# Antibody Fv designs against a Toprim domain

The starting design is an antibody Fv modelled against the Toprim domain of a 65 kDa protein from Zymomonas mobilis subsp. mobilis.

Starting design: VH: QVQLVQSGAEVKKPGASVKVSCKASGYDFEEFEMHWVRQAPGQGLEWMGYITPDYGITKYNEKFKGKATMTSDTSASTAYMELSSLRSDDTAVYYCARIGRRTLAMEYWGQGTTVTVSS VL: DIVMTQSPSTLSASVGDRVTITCKASQSIKTLLAWYQQKPGKAPKLLISDASNLQSGVPSRFSGSGSGTEFTLTISSLQPDDFATYFCQQAMTDTPTFGQGTKLEIK

Target: YDLYIAESAIDAISVVGFLSPEKIKAGVKLLSTSGVRTSLTKTLRKIVEKASSVHIAYDWDAVGQRAASLLVGAIKAAFPTKKVENWLPP

This is the structural model for those sequences.
């Protein structure tokens, strides 16, 4: 599945509005971290491990973008071949 | 309520080691890394490093590599920091600290553990 | 590492004074700066995050400002409870660093 990680459930639901029906049908998983994460915890690591791609959809402010950068780095360190990005809505 | 409760004060001789504990409650211990900060008498705050509880991944301030060893016991919700080959200049208060969910700053602090190294 | 430099090192002031403490970063940290208060024998207390965000339970006489490399902590009307040491800390990197501290003393 393609994983989208947001700060809140409302933000995660908002991501669906930017995805094509074809992409949604292909498999999308939405996750809220209830704030930001800067490292892989046991639960988050398991979800990321199973994803074919990971999209960090944190807020576009200094805190959200710094947390996204740190989390992208942590995911690449743990899963060097994983497709991971700081996701920008189209 | 997030709480970090540290082990009590220690008095050690040069060359000994000490292990400081930090017991966490009020949150999922495996969700956040645990930071350690030292403060020598009359001095400022100095970041020592962190540990991720679930994988034992550490990052150390280069100053403390070889001096400090950080571990955790997730079943006890407890982080540990061991200081080896103690010297008199290791005398300090040692704090554990956790970042906030949106602050990216040390929002929660243990009460501190005083380690005194004297002959 | 990002070096954080506070000024002044010591500040003497009276109750009711407006005081300002400055923190300078060796490179841009955007707004990713925190301020802490520490009283003798106590752990530091987070006052302000992200340069200007006042933490819950912190009196409104405390304020923070700045971005990039220069930041200020202001106490608009000094109270007896405010005599303490203040530290800034950058949150830009995963190797956080603190300023050397500013001791605020009663005049």
């Amino acid at each position: 599945y393609d994983l989208y990680i947001a700060e809140s459930a409302i933000d995660a639901i908002s991501v669906v509005g930017f995805l094509s029906p074809e992409k949604i049908k292909a498999g999308v998983k939405l996750l809220s971290t209830s704030g930001v994460r800067t490292s892989l915890t046991k639960t988050l690591r398991k979800i990321v491990e199973k994803a074919s791609s990971v999209h960090i959809a944190y807020d576009w402010d200094a805190v959200g973008q710094r947390a996204a950068s740190l989390l992208v780095g942590a995911i690449k360190a743990a899963f060097p071949t994983k497709k991971v990005e700081n996701w920008l809505p189209p | 309520q997030v709480q970090l409760v540290q082990s009590g004060a220690e008095v050690k001789k040069p060359g000994a080691s000490v292990k400081v504990s930090c017991k966490a409650s009020g949150y999922d211990f495996e969700e956040f890394e645990m930071h350690w900060v030292r403060q020598a008498p009359g001095q400022g705050l100095e970041w020592m490093g962190y540990i991720t509880p679930d994988y034992g991944i550490t990052k150390y301030n280069e100053k403390f590599k070889g001096k400090a060893t950080m571990t955790s016991d997730t079943s006890a919700s407890t982080a540990y920091m061991e200081l080896s080959s103690l010297r008199s200049d290791d005398t300090a208060v040692y704090y554990c600290a956790r970042i906030g969910r949106r602050t990216l700053a040390m929002e929660y602090w243990g009460q501190g553990t005083t380690v005194t190294v004297s002959s | 590492d990002i070096v954080m430099t506070q000024s002044p090192s010591t500040l003497s002031a009276s109750v009711g004074d407006r005081v300002t403490i400055t923190c300078k970063a060796s490179q841009s940290i955007k707004t990713l700066l925190a301020w802490y208060q520490q009283k003798p024998g106590k752990a530091p207390k987070l006052l302000i995050s992200d340069a200007s965000n006042l933490q819950s339970g912190v009196p409104s006489r405390f304020s923070g400002s700045g971005s990039g490399t220069e930041f200020t902590l202001t106490i608009s009307s000094l109270q007896p409870d405010d005599f303490a040491t203040y530290f800034c800390q950058q949150a830009m990197t995963d190797t956080p660093t603190f300023g050397q501290g500013t001791k605020l003393e009663i005049k």

Numbering is sequential along each chain. Heavy-chain CDR-H1 and CDR-H2 lie along target Arg37 to Arg45, where a loop enters a helix. CDR-H3 reaches the preceding target backbone and acidic Glu7 and Asp61, and joins the light chain on the target helix bearing Ala62, Val63 and Arg66.

However plausible, all structures and binding effects here are computed, not measured. Each design is compared with the baseline, the best design so far.

## Light-chain Asp94 to Glu

Asp94 in CDR-L3 grazes target Arg66 and Leu70. Glutamate leaves predicted binding basically where it was, and aspartate stays. The longer side chain rests on Leu70, while heavy-chain Arg101 loses a hydrogen bond to the target Thr33 backbone, possibly offsetting that gain.

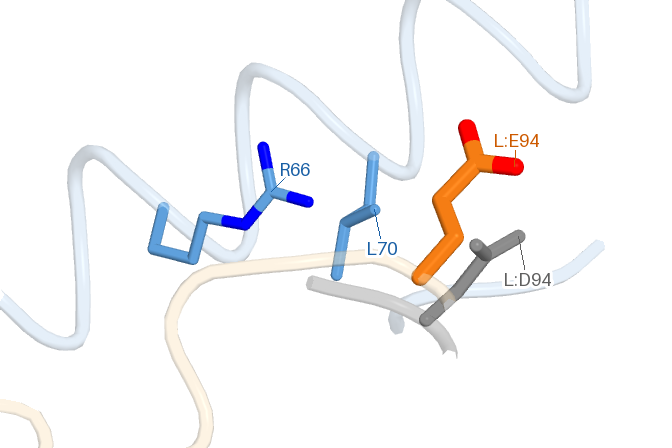
Light-chain Asp94 (gray) to Glu (orange), with target Arg66 and Leu70 (blue). Dashes in these pictures mark polar contacts in a single prediction; the text counts only contacts that most of the models share.

## Heavy-chain Ile99 to Thr

Ile99 in CDR-H3 lightly touches target Thr38. The predicted affinity conferred by threonine exceeds that of the baseline, and the mutation is kept. Thr99 makes no lasting target contact, and heavy-chain Glu31 and Arg101 lose contacts with target Arg37 and Thr33, respectively. These changes do not explain the gain.

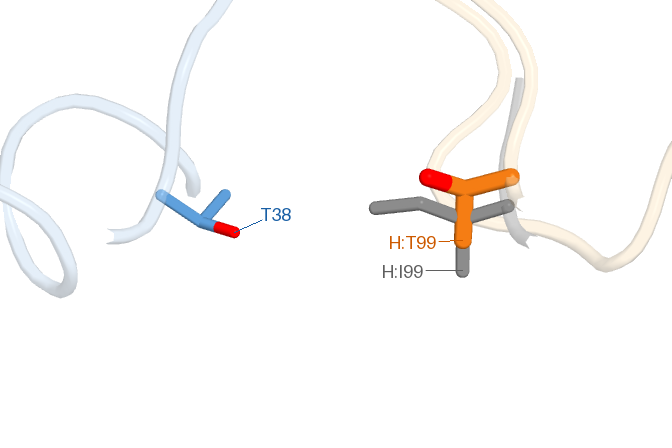
Heavy-chain Ile99 to Thr, with target Thr38.

## Heavy-chain Arg102 to Lys

Arg102 in CDR-H3 lies against target Glu7 and Val63 and, in this baseline, forms salt bridges with Glu7, Asp59 and Asp61. The lysine change hurts predicted binding. Lysine bridges only Glu7 and Asp59 and loses the packing, suggesting that its compact amine cannot span the acidic cluster as arginine's broad guanidinium does.

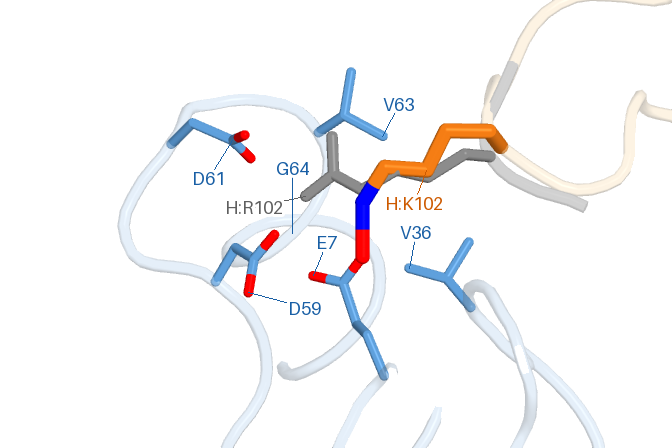
Heavy-chain Arg102 to Lys, with target Glu7, Asp59, Asp61 and Val63.

## Heavy-chain Arg102 to Tyr

Tyrosine replaces the arginine that bridges the target's acidic cluster. This pushes predicted binding sharply downward. No reliable pose emerges, but a neutral ring cannot form salt bridges, which probably accounts for the loss.

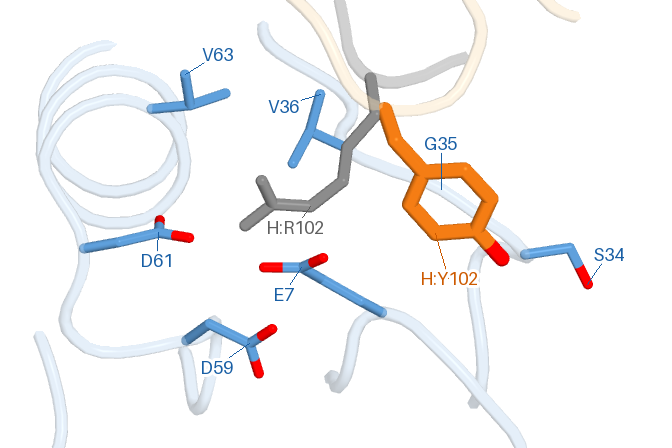
Heavy-chain Arg102 to Tyr, with target Glu7, Asp59, Asp61 and Val63.

## Heavy-chain Glu33 to Phe

Glu33 in CDR-H1 hydrogen-bonds to target Thr38 and Ser39 and sits against the latter. The computed affinity with phenylalanine trails far behind the baseline's. Its placement is uncertain, but a bulky ring unable to replace those bonds likely suits this hydroxyl-bearing loop poorly.

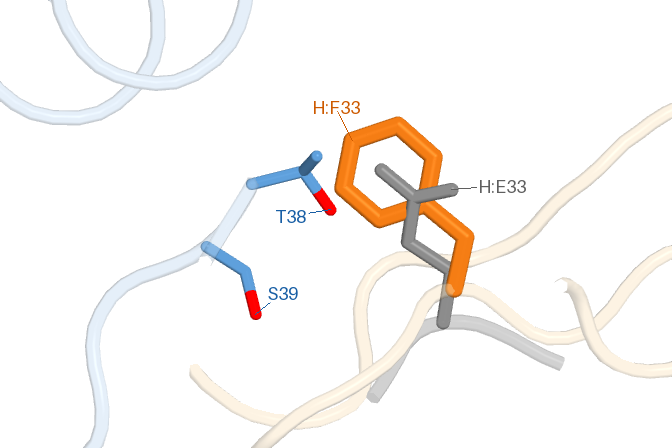
Heavy-chain Glu33 to Phe, with target Thr38 and Ser39 and the old binder overlaid on the new pose.

## Light-chain Leu32 to Trp

Leu32 in CDR-L1 nestles against target Ala62, Val63 and Arg66. The tryptophan change greatly hurts modelled binding. The complex cannot be placed with confidence; the indole may be too large to fit against the helix.

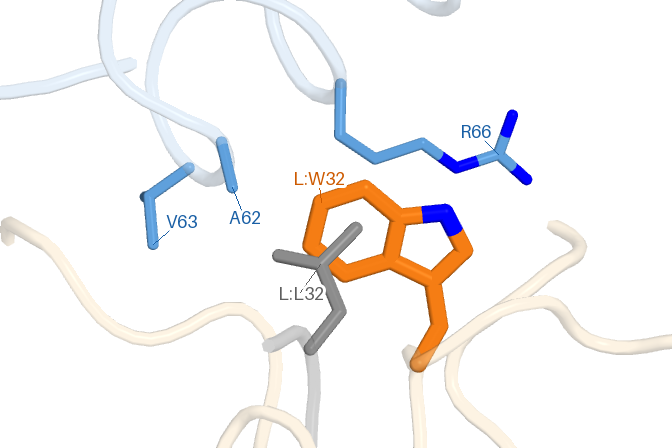
Light-chain Leu32 to Trp, with target Ala62, Val63 and Arg66.

## Heavy-chain Phe32 to Gln

Phe32 in CDR-H1 only brushes target Thr41. Glutamine pushes predicted binding downward. Its faint contacts with target Arg37 and Thr41 offer no explanation, though the lost ring may have supported the antibody loop.

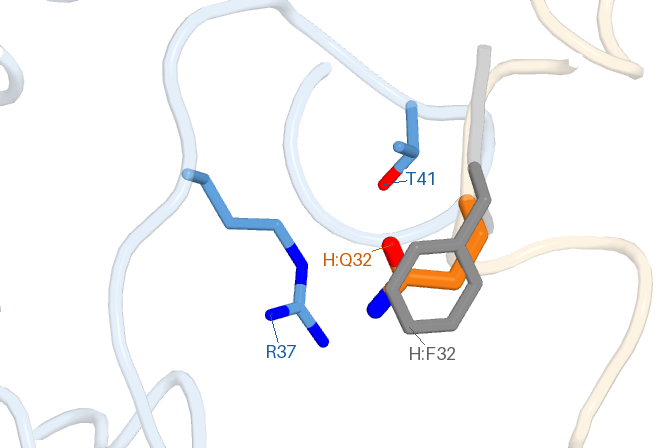
Heavy-chain Phe32 to Gln, with target Arg37 and Thr41.

## Heavy-chain Arg102 to Phe

Phenylalanine replaces the arginine paired with target Glu7, Asp59 and Asp61. The expected affinity falls far short of the baseline's. The pose is unresolved, and as with tyrosine, the missing positive charge is a likely cause.

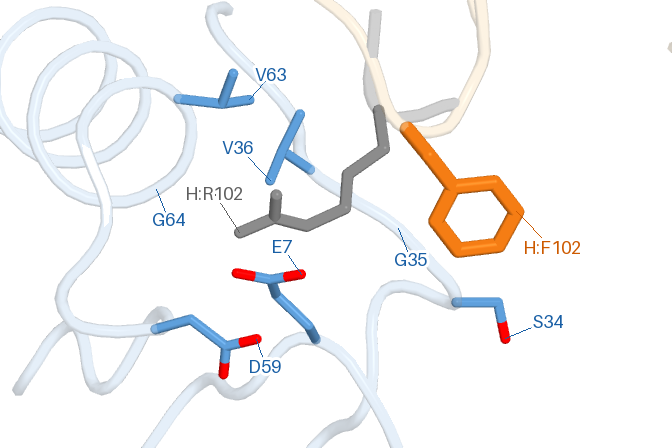
Heavy-chain Arg102 to Phe, with target Glu7, Asp59 and Val63.

## Heavy-chain Thr52 to Val

Thr52 in CDR-H2 makes slight contact with target Ser39. The valine change helps predicted binding and enters the baseline. Valine skims target Ser39, Leu40 and Thr41. Exchanging a hydroxyl for a methyl preserves the branched shape and may lower the cost of shedding water.

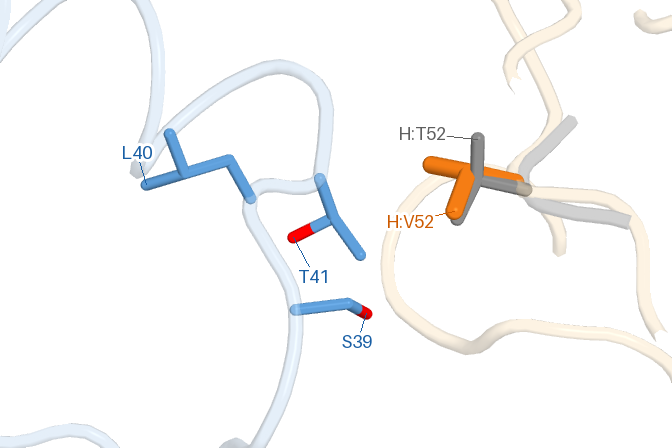
Heavy-chain Thr52 to Val, with target Ser39, Leu40 and Thr41.

## Heavy-chain Val52 to Ser

Val52 now lies loosely along target Ser39 to Thr41. Serine drives computed binding downward. It hydrogen-bonds to the target Leu40 backbone, and heavy-chain Asp54 gains packing against target Thr41, but these apparently do not make up for valine's nonpolar bulk.

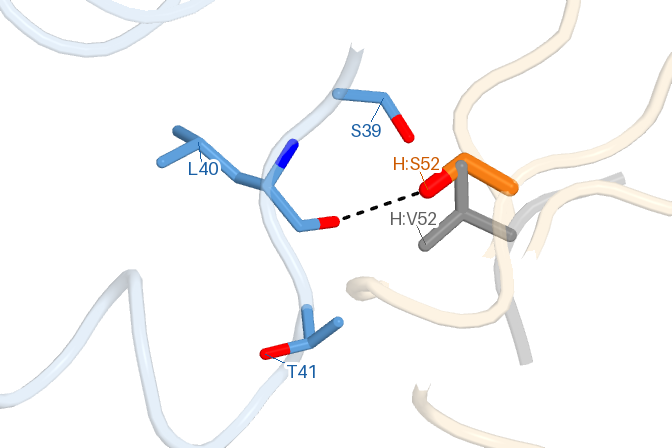
Heavy-chain Val52 to Ser, with target Ser39, Leu40 and Thr41.

## Heavy-chain Val52 to Asn

Asparagine replaces the same valine beside target Ser39 to Thr41. Its predicted affinity trails the baseline's by a wide margin. Asn52 hydrogen-bonds to Ser39 and heavy-chain Asp54 gains contacts with target Thr41 and Lys42, but heavy-chain Glu33 loses its bond to target Thr38. The amide may be costly to bury and may disturb neighbouring bonds.

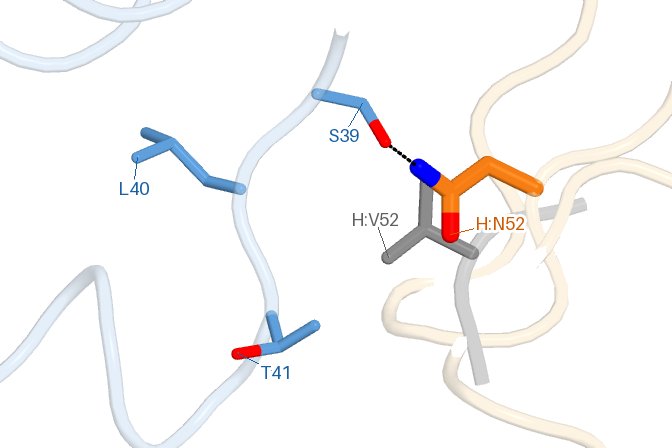
Heavy-chain Val52 to Asn, with target Ser39, Leu40 and Thr41.

## Heavy-chain Arg102 to Lys, with Val52 present

Arg102 still bridges target Glu7, Asp59 and Asp61. On this baseline, the lysine change severely hurts predicted binding. Lysine forms no salt bridges and merely grazes target Gly35 and Val63, again suggesting that charge alone is insufficient.

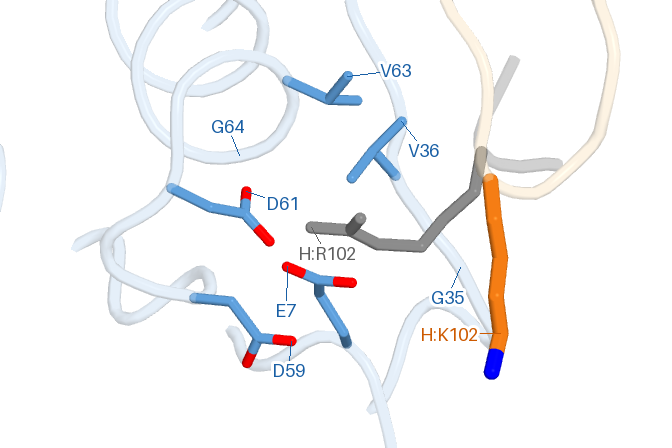
Heavy-chain Arg102 to Lys, with target Glu7, Gly35, Asp59, Asp61 and Val63.

## Heavy-chain Arg102 to Leu

Besides its salt bridges, Arg102 makes packing contacts with target Glu7 and Val63. Leucine pushes modelled binding steeply downward. It has only marginal contact with target Gly35 and Val63, and is presumably too short and nonpolar to engage the acids.

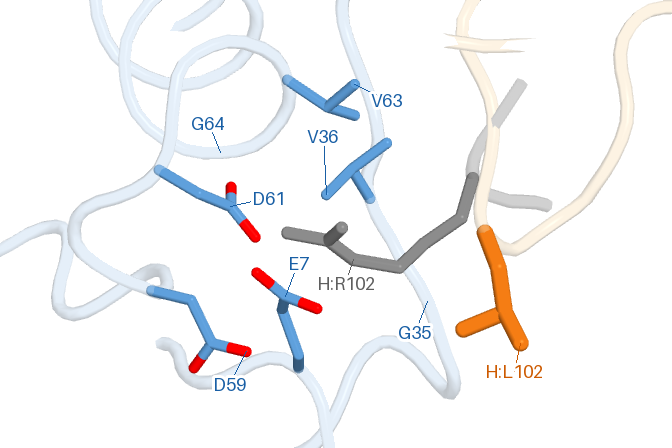
Heavy-chain Arg102 to Leu, with target Glu7, Gly35, Asp59, Asp61 and Val63.

## Light-chain Thr93 to Ser

Thr93 in CDR-L3 has no consistent target contact. The predicted affinity conferred by serine exceeds the baseline's, and the mutation is carried forward. Serine only brushes target Arg66, but light-chain Asp94 gains a salt bridge to it, perhaps because the smaller neighbour lets the loop adjust. Farther away, heavy-chain Glu30 gains a backbone hydrogen bond with target Lys42, and heavy-chain Glu31 settles against target Thr43.

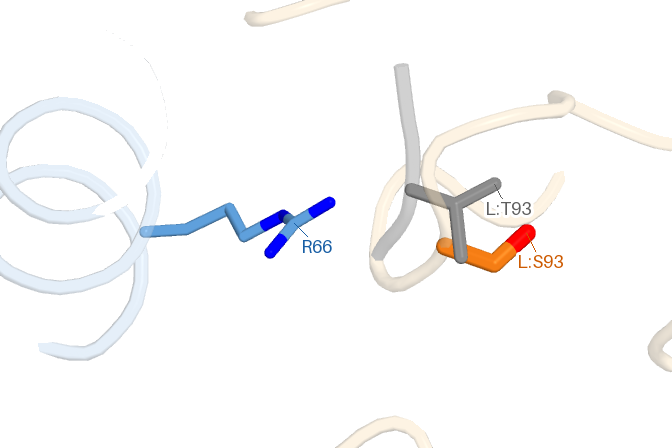
Light-chain Thr93 to Ser, with target Arg66.

## Heavy-chain Leu104 to Tyr

Leu104 in CDR-H3 rests on target Val63 and Arg66. The tyrosine change badly hurts computed binding. Tyrosine keeps only the Arg66 packing, and light-chain Asp94 loses its salt bridge, suggesting that the ring fits poorly. New contacts from heavy-chain Phe32 to target Arg37 and from light-chain Ala91 to target Arg66 do not compensate.

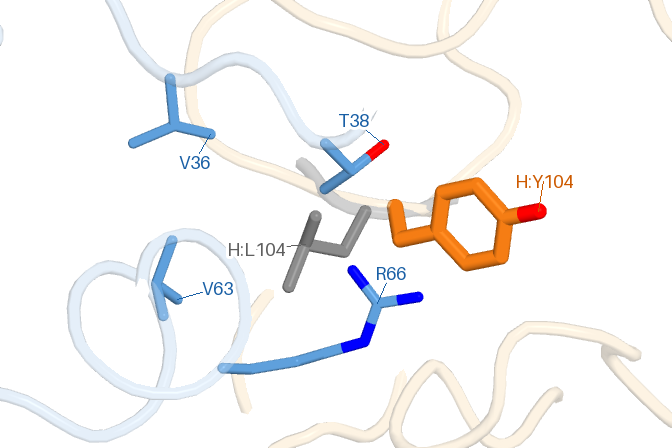
Heavy-chain Leu104 to Tyr, with target Val36, Thr38, Val63 and Arg66.

## Light-chain Thr95 to Pro

Thr95 in CDR-L3 makes no sustained contact with the target. Proline pushes predicted binding upward and is retained. It likewise stays off the target, but the light-chain Ala91 backbone gains a hydrogen bond to target Arg66. Proline's constrained ring may hold the loop in a suitable shape.

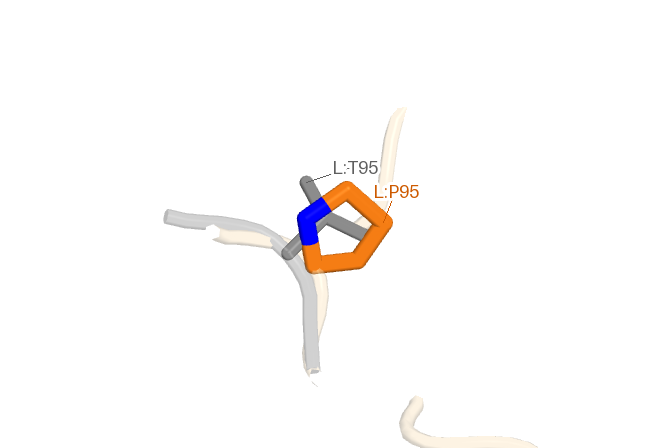
Light-chain Thr95 to Pro, with no target residue near enough to draw.

## Light-chain Thr31 to His

Thr31 in CDR-L1 just reaches target Ala62. The expected affinity with histidine trails that of the baseline. Histidine touches Ala62 just as lightly. Heavy-chain Tyr55 gains packing against target Lys42, but light-chain Ala91 loses its bond to target Arg66, which may explain the decline.

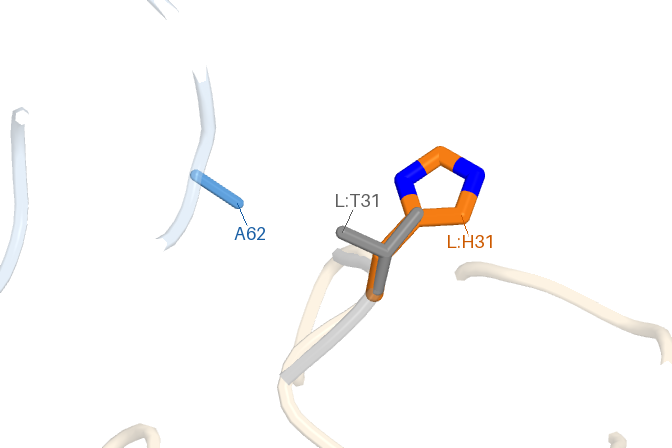
Light-chain Thr31 to His, with target Ala62.

## The final design and what the target favors

The best design combines heavy-chain Ile99 to Thr and Thr52 to Val with light-chain Thr93 to Ser and Thr95 to Pro. It is predicted to bind far better than the starting design, through a confidently modelled interface.

Final design: VH: QVQLVQSGAEVKKPGASVKVSCKASGYDFEEFEMHWVRQAPGQGLEWMGYIVPDYGITKYNEKFKGKATMTSDTSASTAYMELSSLRSDDTAVYYCARTGRRTLAMEYWGQGTTVTVSS VL: DIVMTQSPSTLSASVGDRVTITCKASQSIKTLLAWYQQKPGKAPKLLISDASNLQSGVPSRFSGSGSGTEFTLTISSLQPDDFATYFCQQAMSDPPTFGQGTKLEIK

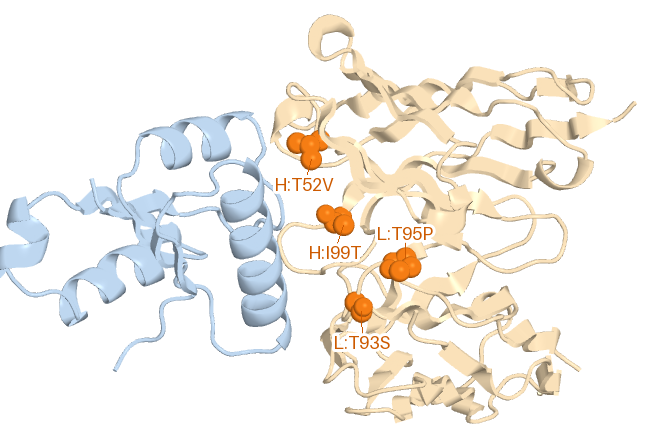
The final complex, with the target pale blue, the binder pale orange and the mutated side chains as orange spheres.

The predictions favor arginine at heavy-chain 102 to span target Glu7, Asp59 and Asp61, and a hydrogen-bonding glutamate at heavy-chain 33 for target Thr38 and Ser39. Leucines at heavy-chain 104 and light-chain 32 suit the target helix around Val63 and Arg66, while small, nonpolar valine at heavy-chain 52 suits target Thr41. Heavy-chain Glu30, Glu31, Asp54, Tyr55 and Arg101 also line the interface, but no design tests them.

Residues with little direct contact matter too. Light-chain Ser93 and Pro95 appear to help CDR-L3 present its backbone and Asp94 to target Arg66, and heavy-chain Thr99 and Phe32 are favored for less clear reasons.

The predictions argue against replacing heavy-chain Arg102, even with lysine. They also disfavor aromatic rings at heavy-chain 33 or 104 and light-chain 31 or 32, and polar side chains at heavy-chain 52, even those that add a hydrogen bond.